# Antibody Fv variants against a Mycobacterium C40 family peptidase

Target, a C40 family peptidase from Mycobacterium: MPPGRGGQAVQAALSKLGRPYVWGAKGPSAFDCSGLTGWAWRQAGVQLGPDTYTQVNQGVAVPPGEVRAGDLIFPKASYDGRGPGHVMLAISSTQVVHAPQTGDVVRIAPMPPGFIARRPVAT

Starting Fv, numbered sequentially along its heavy (H:) and light (L:) chains: VH: EVQLVQSGAEVKKPGESLKISCKGSGYDVTKDAIGWVRQMPGKGLEWMGIIDLKHSVTRYSPSFQGQVTISADKSISTAYLQWSSLKASDTAMYYCARMVQISYRNTYFDYWGQGTLVTVSS VL: QSVLTQPPSVSGAPGQRVTISCTGSSSLNLDRVYVHWYQQLPGTAPKLLIYGDNKRASGVPDRFSGSKSGTSASLAITGLQSEDEADYYCQSVLLSEKVIVFGGGTKLTVL

Predicted structure:
Amino acid sequence: MPPGRGGQAVQAALSKLGRPYVWGAKGPSAFDCSGLTGWAWRQAGVQLGPDTYTQVNQGVAVPPGEVRAGDLIFPKASYDGRGPGHVMLAISSTQVVHAPQTGDVVRIAPMPPGFIARRPVAT
Amino acid sequence: EVQLVQSGAEVKKPGESLKISCKGSGYDVTKDAIGWVRQMPGKGLEWMGIIDLKHSVTRYSPSFQGQVTISADKSISTAYLQWSSLKASDTAMYYCARMVQISYRNTYFDYWGQGTLVTVSS
Amino acid sequence: QSVLTQPPSVSGAPGQRVTISCTGSSSLNLDRVYVHWYQQLPGTAPKLLIYGDNKRASGVPDRFSGSKSGTSASLAITGLQSEDEADYYCQSVLLSEKVIVFGGGTKLTVL
């Protein structure tokens, strides 16, 4: 079992593999992208903001080479000029878990090639 | 061409049940959600909820939670809106619309059904 | 109860320019979301007109345009024609509640 709150958040998110993506959903039966990360970190006792535009400003900045389990990953490709449109949860330096889009489910994916990373505090 | 075709107008009495339909064609129905929108006589548009046809997962506007049932049959590309016991205040035009999600905060309805008028009176 | 406020009506003569405003309440900051516009001709379903603040839907004439600044969005119609007489709705998302919201609608009258 990974130590710390980041490991707890990852365990929580992985328990929801296969749950549907639904825009605006915050769990436990369906999620959108920030709903999954928010729900997962709440299981670890940390409250995140409700959307990607709030979550991208929480915690501390993490250099890409220092990403670890539980870090929030904001793909640069998801930015629309007003901030990130998507958020993922790092499982490791190479994999994420996320709720990707309508028609899809919570699933594991490769770490995106370009991203901003944040580590929620109180972990 | 994307089309959403709704079932015909209904005249009902209070207490009766009703299920109206919205059939999509001309696109991959598993890629987008269908939303339901109410328009009361002489009033504006109100979002009721959405359904992901692929997984039959619904999400309701708080104002409509517990008031209606949204469901789907993906094998015939059809979404439904259902009342177990109609009230006179349910008299309205009901639209289905394809919900397009460009990004997390850029979400709109690009194609609309023609509407189903529901009249509930004694 | 609407978090998006539109004037109830606007009017203009043929050939003129009119604008329809859509203003977010204190609970909805329009510069963090996108605004979309729908035209509802009398007796018909709504039709997408403008999406993503300022992009025209397919088949929409370029005399329709959208813009957004701060907490306010605007639909502009130039070269006003009698067939533009309709109800116009803005729409966005309320991120804090993760709900779709429509403005109250604006009736455009062509004089």
């Amino acid at each position: 079992m990974p130590p710390g709150r980041g490991g707890q958040a990852v365990q929580a998110a992985l328990s929801k593999l296969g749950r549907p993506y639904v825009w605006g959903a915050k769990g436990p039966s369906a999620f959108d992208c920030s709903g999954l990360t928010g729900w997962a970190w709440r299981q670890a006792g940390v409250q995140l903001g409700p959307d990607t535009y709030t979550q991208v400003n929480q915690g501390v900045a993490v250099p890409p080479g220092e990403v670890r389990a539980g870090d929030l990953i904001f793909p640069k490709a998801s930015y629309d000029g007003r901030g990130p449109g998507h958020v993922m949860l790092a499982i490791s330096s190479t994999q994420v878990v996320h709720a990707p889009q309508t028609g899809d489910v919570v699933r594991i994916a490769p770490m995106p090639p370009g991203f901003i990373a944040r580590r929620p505090v109180a972990t | 061409e994307v089309q959403l075709v709704q079932s015909g107008a209904e005249v009902k009495k209070p207490g009766e049940s009703l299920k109206i339909s919205c059939k999509g064609s001309g696109y991959d129905v598993t890629k987008d959600a269908i939303g339901w929108v109410r328009q009361m006589p002489g009033k504006g548009l109100e979002w009721m909820g959405i359904i992901d046809l692929k997984h039959s997962v619904t999400r309701y506007s708080p104002s409509f939670q517990g008031q209606v049932t949204i469901s789907a049959d993906k094998s015939i590309s059809t979404a439904y809106l259902q009342w177990s016991s109609l009230k006179a205040s349910d008299t309205a035009m009901y639209y289905c619309a394809r919900m397009v999600q460009i990004s997390y905060r850029n979400t709109y309805f690009d194609y609309w059904g023609q509407g189903t008028l529901v009249t509930v009176s004694s | 109860q609407s978090v998006l406020t539109q004037p109830p009506s606007v009017s203009g003569a043929p050939g003129q320019r009119v604008t329809i405003s859509c203003t977010g309440s204190s609970s909805l900051n329009l510069d963090r979301v996108y605004v979309h516009w729908y035209q509802q001709l009398p007796g018909t379903a709504p039709k997408l007109l403008i999406y993503g603040d300022n992009k025209r839907a397919s088949g929409v004439p370029d005399r329709f345009s959208g813009s957004k600044s701060g907490t306010s969005a605007s639909l502009a119609i130039t070269g006003l024609q009698s067939e533009d007489e309709a109800d116009y709705y803005c729409q966005s998302v309320l991120l804090s509640e993760k709900v779709i919201v429509f403005g109250g609608g604006t009736k455009l009258t062509v004089l």

All structures and effects on binding here are computed predictions, not measurements.

## CDR-H3 and its neighboring loops

Pairing H:R105F with L:K98W makes predicted binding much weaker. In the starting design, H:R105 in CDR-H3 forms a salt bridge with target D80, while L:K98 in CDR-L3 forms one with target D32 and hydrogen-bonds to target S34. Bulky, uncharged rings cannot replace those charge pairs, a plausible cause, though the variant has no reliable modelled position. The starting design remains the template.

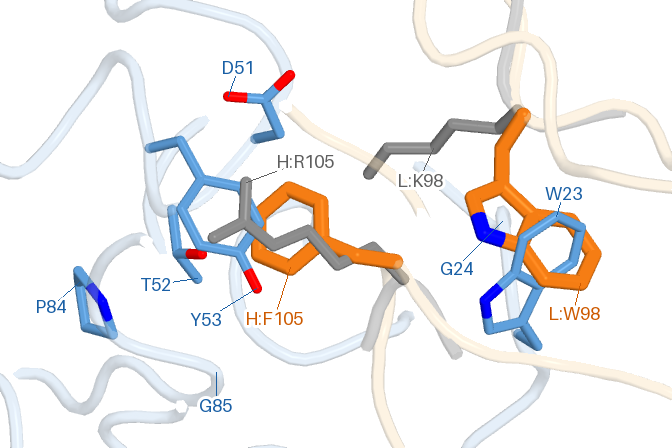
L:K98W and H:R105F laid onto the earlier pose, with old side chains gray, new ones orange and target residues, including W23, D51 and Y53, blue. In every panel, a dashed line is a polar contact in that particular model; the description keeps to bonds found in a majority of the models.

H:R105F with the CDR-L1 edit L:R32D also comes out far behind in the prediction. L:R32 only grazes target Y53 and R82, and the variant again cannot be placed with confidence. Suspicion falls on the shared phenylalanine, but neither variant isolates it.

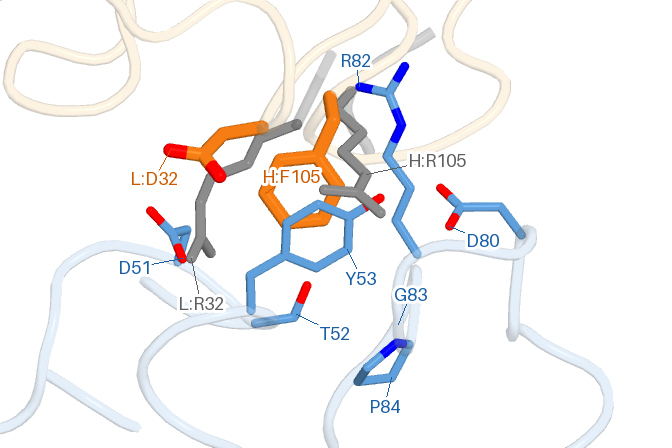
H:R105F and L:R32D near target Y53, D80 and R82.

On its own, H:Q101F is computed to be strongly unfavorable. This CDR-H3 glutamine hydrogen-bonds to target Y21 and rests against target W23. Phenylalanine lacks the amide and may be too large for the space, although no dependable structure is available to show it.

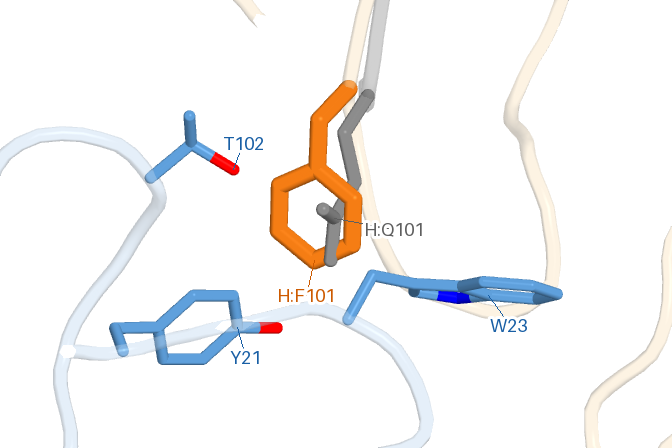
H:Q101F beside target Y21, W23 and T102.

With H:D32Y and H:Y104E, predicted binding is much stronger, and this variant becomes the template. Position H:32 in CDR-H1 only brushes target T102 before and after. H:E104 keeps the backbone hydrogen bond to target W23 and adds hydrogen bonds to target S34 and T52, which seem to outweigh the like charge of nearby target D32. H:R105 also gains a bond to target T52 and H:T107 meets target W23, while some contact with target R82 is lost. The contacts point to the glutamate, but the edits are not tested separately.

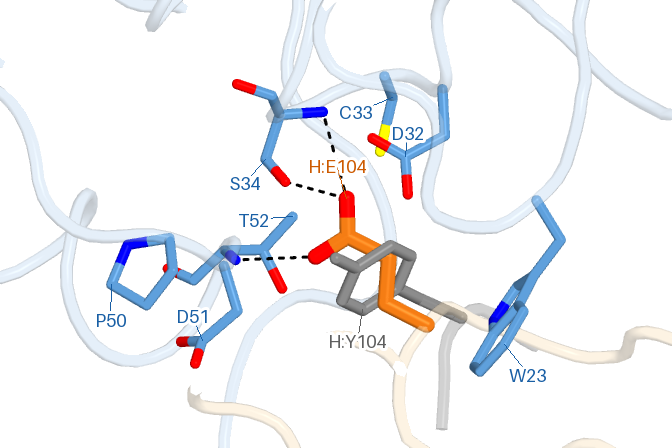
H:Y104E among target W23, D32, S34, D51 and T52.

The CDR-L1 edit L:L30I leaves predicted binding essentially unchanged and is not kept. Neither of these similar hydrophobic side chains makes lasting contact with the target.

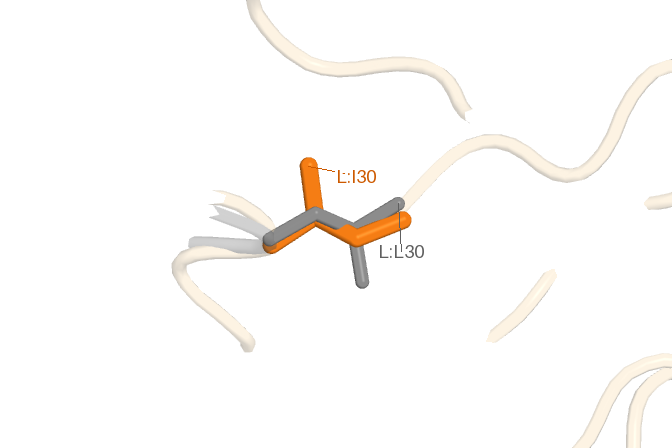
L:L30I, with no target residue close enough to be drawn.

## The side chains around target W23

The variant carrying H:Y32T and L:I100R is expected to be a far weaker binder. H:Y32 is peripheral, whereas L:I100 in CDR-L3 lies against target W23. A long, charged side chain may fit poorly in that hydrophobic contact, but the pose is uncertain and the CDR-H1 edit could contribute.

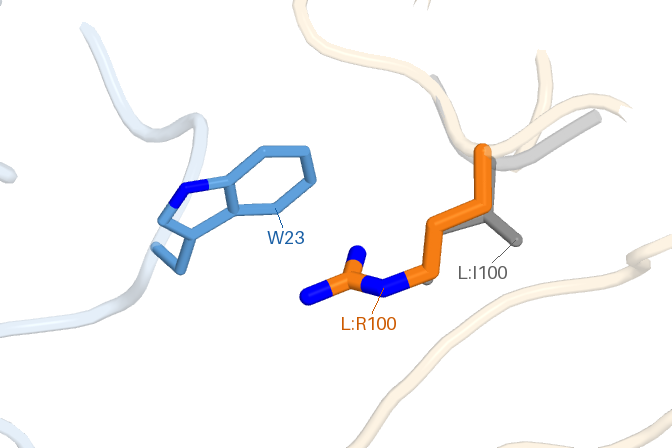
L:I100R next to target W23.

H:Q101N improves predicted binding and joins the template. Asparagine retains the amide on a shorter side chain and stays against target W23, but gives up the glutamine's hydrogen bonds to target Y21 and T102. The salt bridge from H:R105 to target D80 disappears too, so the contacts do not explain the gain. Taken with the phenylalanine result, it suggests a preference for a compact polar residue.

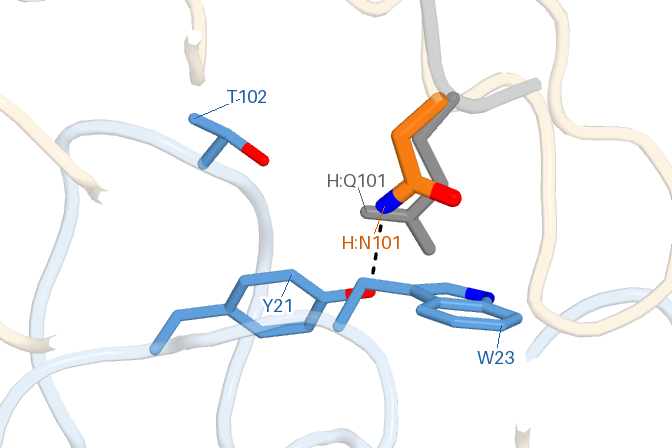
H:Q101N with target Y21, W23 and T102.

## The patch at target D51, T52 and Y53

Together, H:E104I and L:R32Y reduce predicted binding. Isoleucine preserves the backbone bond to target W23 but cannot make the glutamate's side-chain hydrogen bonds to target S34 and T52, and H:R105 loses its bond to T52 as well. L:Y32 leans on target Y53 as the arginine does. The missing polar contacts are a likely cause, though the removal of the light-chain charge may also matter.

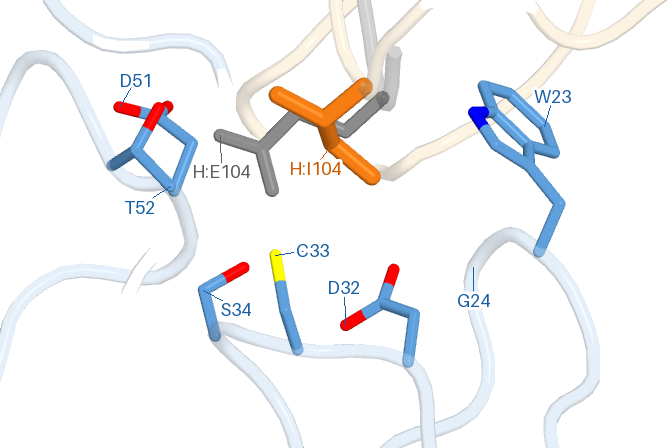
H:E104I facing target W23, D32, S34 and T52.

## CDR-H2 and the target's loops

The CDR-H2 edits H:I50M and H:K54H come out about level in the prediction, so the template stands. Methionine, also hydrophobic, takes over the isoleucine's contact with target W23. Histidine loses the lysine's hydrogen bond to the backbone of target G103. Elsewhere, the H:S103 backbone gains a bond to target W23 while H:M99 loses touch with it. These changes may be minor, or they may cancel.

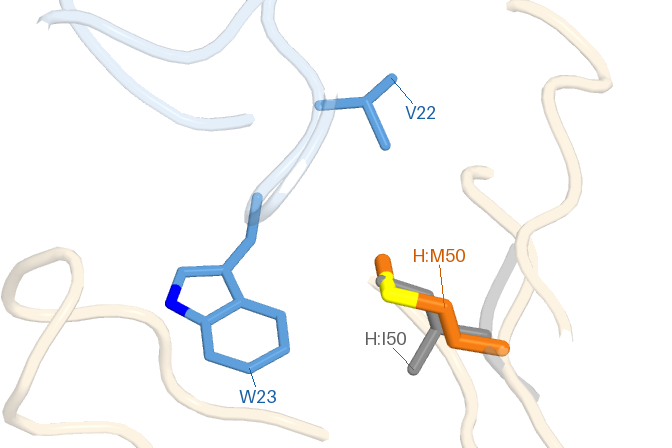
H:I50M alongside target V22 and W23.

Predicted binding is weaker with H:K31N and H:R59T. Either residue at H:31 in CDR-H1 only skims target T102. H:R59, however, stretches along target V22, G24 and A25 and hydrogen-bonds to the backbone of W23. The short threonine hardly reaches this loop, which probably costs more than is recovered when H:R105 regains its salt bridge with target D80.

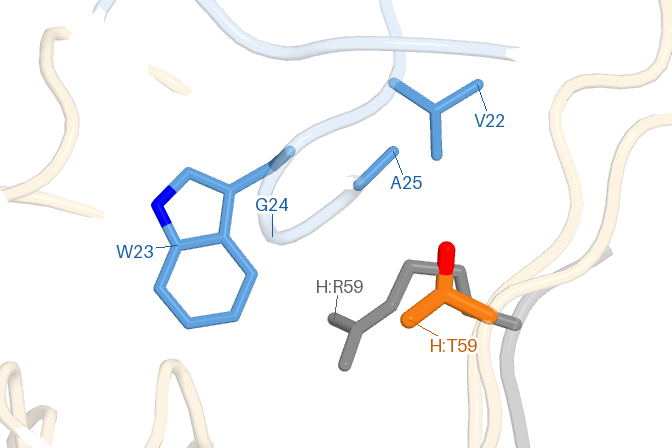
H:R59T along target V22, W23, G24 and A25.

## Where CDR-H3 meets the light chain

H:R105L combined with L:V99M is computed to be unfavorable. In the current template, H:R105 lies against target Y53 and hydrogen-bonds to target T52 and the backbone of P84. Leucine has no polar group for those bonds and keeps only a glancing contact with Y53. Since L:99 in CDR-L3 stays at the fringe of target W23, the heavy-chain edit is the likelier cause.

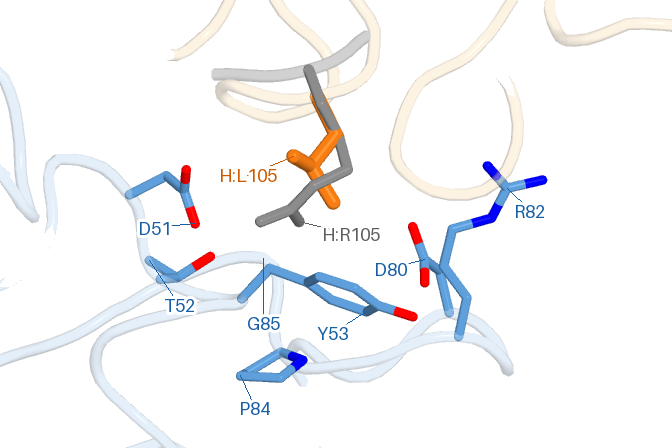
H:R105L near target T52, Y53 and P84.

A variant with H:T107L and L:I100Y falls behind in the prediction. Both new side chains touch target W23, but the threonine's hydrogen bond to it is gone. H:I50 and H:M99 also lose contact with that tryptophan, and H:R59 with target A25. Larger residues appear to disturb the fit around the ring, despite new contacts from H:R105 and L:K98.

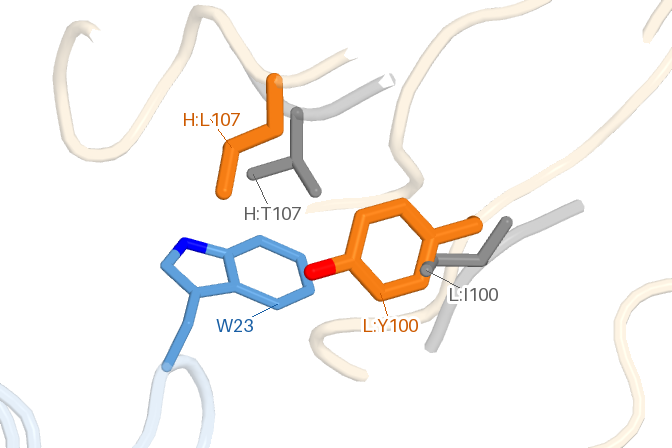
H:T107L and L:I100Y around target W23.

H:E104L plus L:D31Q is expected to give a weaker binder. Leucine sits against target W23 and D51, but the hydrogen bonds to target W23, S34 and T52 vanish, as does the bond from H:R105 to T52. Position L:31 in CDR-L1 scarcely meets target R82 either way. As with isoleucine, a hydrocarbon side chain at H:104 seems poorly matched to this polar site.

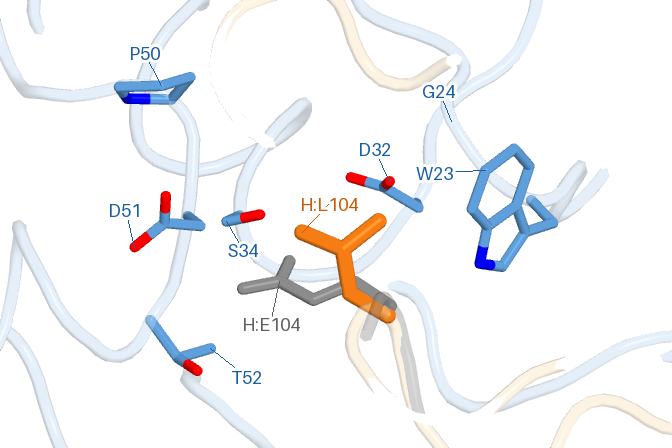
H:E104L among target W23, S34, D51 and T52.

H:R105H with L:K98D comes out ahead in the prediction, and both edits enter the template. Histidine stays against target Y53 and hydrogen-bonds to target D51, replacing the arginine's bonds to T52 and P84. At L:98, the lysine's links to target D32, S34 and P50 give way to a salt bridge between aspartate and target K26, while contact with G24 persists. The charge reversal is probably tolerated because the target offers both an acid and a base within reach. Neither edit can be credited alone.

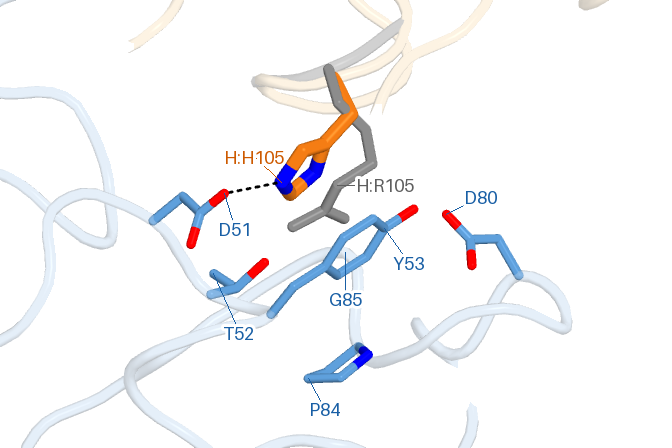
H:R105H beside target D51, T52, Y53 and P84.

Made alone, L:D31Q has no appreciable effect on predicted binding and is not carried forward. Aspartate and glutamine both make only marginal contact with target R82. Although the template has since changed, this supports H:E104L as the source of the loss in the earlier pairing.

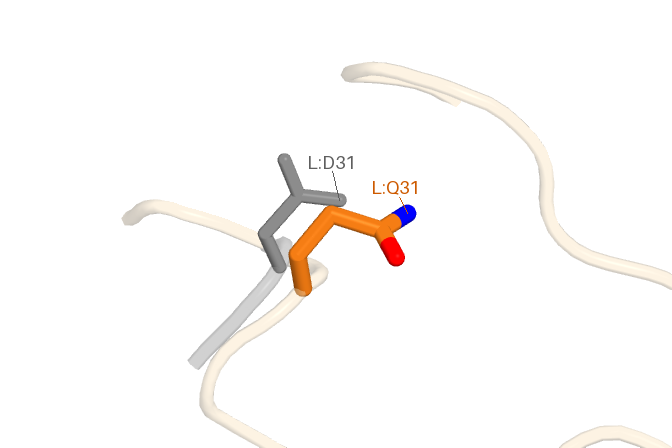
L:D31Q, with no target residue near enough to appear.

## The whole interface

The best design carries H:D32Y, H:Q101N, H:Y104E, H:R105H and L:K98D, and its predicted binding is much stronger than that of the start, with a confidently modelled interface.

Final sequence: VH: EVQLVQSGAEVKKPGESLKISCKGSGYDVTKYAIGWVRQMPGKGLEWMGIIDLKHSVTRYSPSFQGQVTISADKSISTAYLQWSSLKASDTAMYYCARMVNISEHNTYFDYWGQGTLVTVSS VL: QSVLTQPPSVSGAPGQRVTISCTGSSSLNLDRVYVHWYQQLPGTAPKLLIYGDNKRASGVPDRFSGSKSGTSASLAITGLQSEDEADYYCQSVLLSEDVIVFGGGTKLTVL

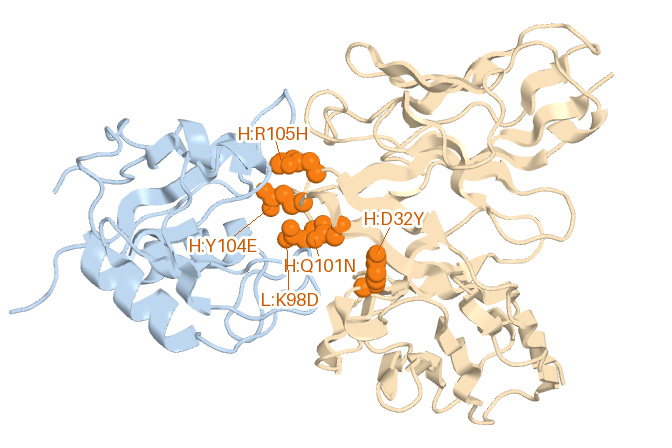
The final complex, with the target pale blue, the binder pale orange and side chains that differ from the start as orange spheres.

## What the target favors

The predictions favor a close fit around target W23, with hydrophobic side chains at H:I50, H:M99, L:V93 and L:I100 and compact polar ones at H:N101 and H:T107. In the final complex, H:N101 also hydrogen-bonds to target Y21. The long H:R59 covers the adjoining target loop from V22 to A25.

Next to this cluster, they favor hydrogen-bonding groups: glutamate at H:104 for target S34 and T52, and histidine at H:105 for target D51, in combination with aspartate at L:98 opposite target K26. The light chain adds salt bridges from L:R32 to target D51 and from L:D53 to target R82, though no variant isolates their value.

Edits to avoid include phenylalanine at H:101 and, on the less direct evidence of paired edits, hydrophobic residues at H:104 or H:105, a short side chain at H:59, tryptophan at L:98, and added bulk or charge at H:107 and L:100. Conservative edits at L:30 and L:31, which have little or no target contact, bring no predicted benefit.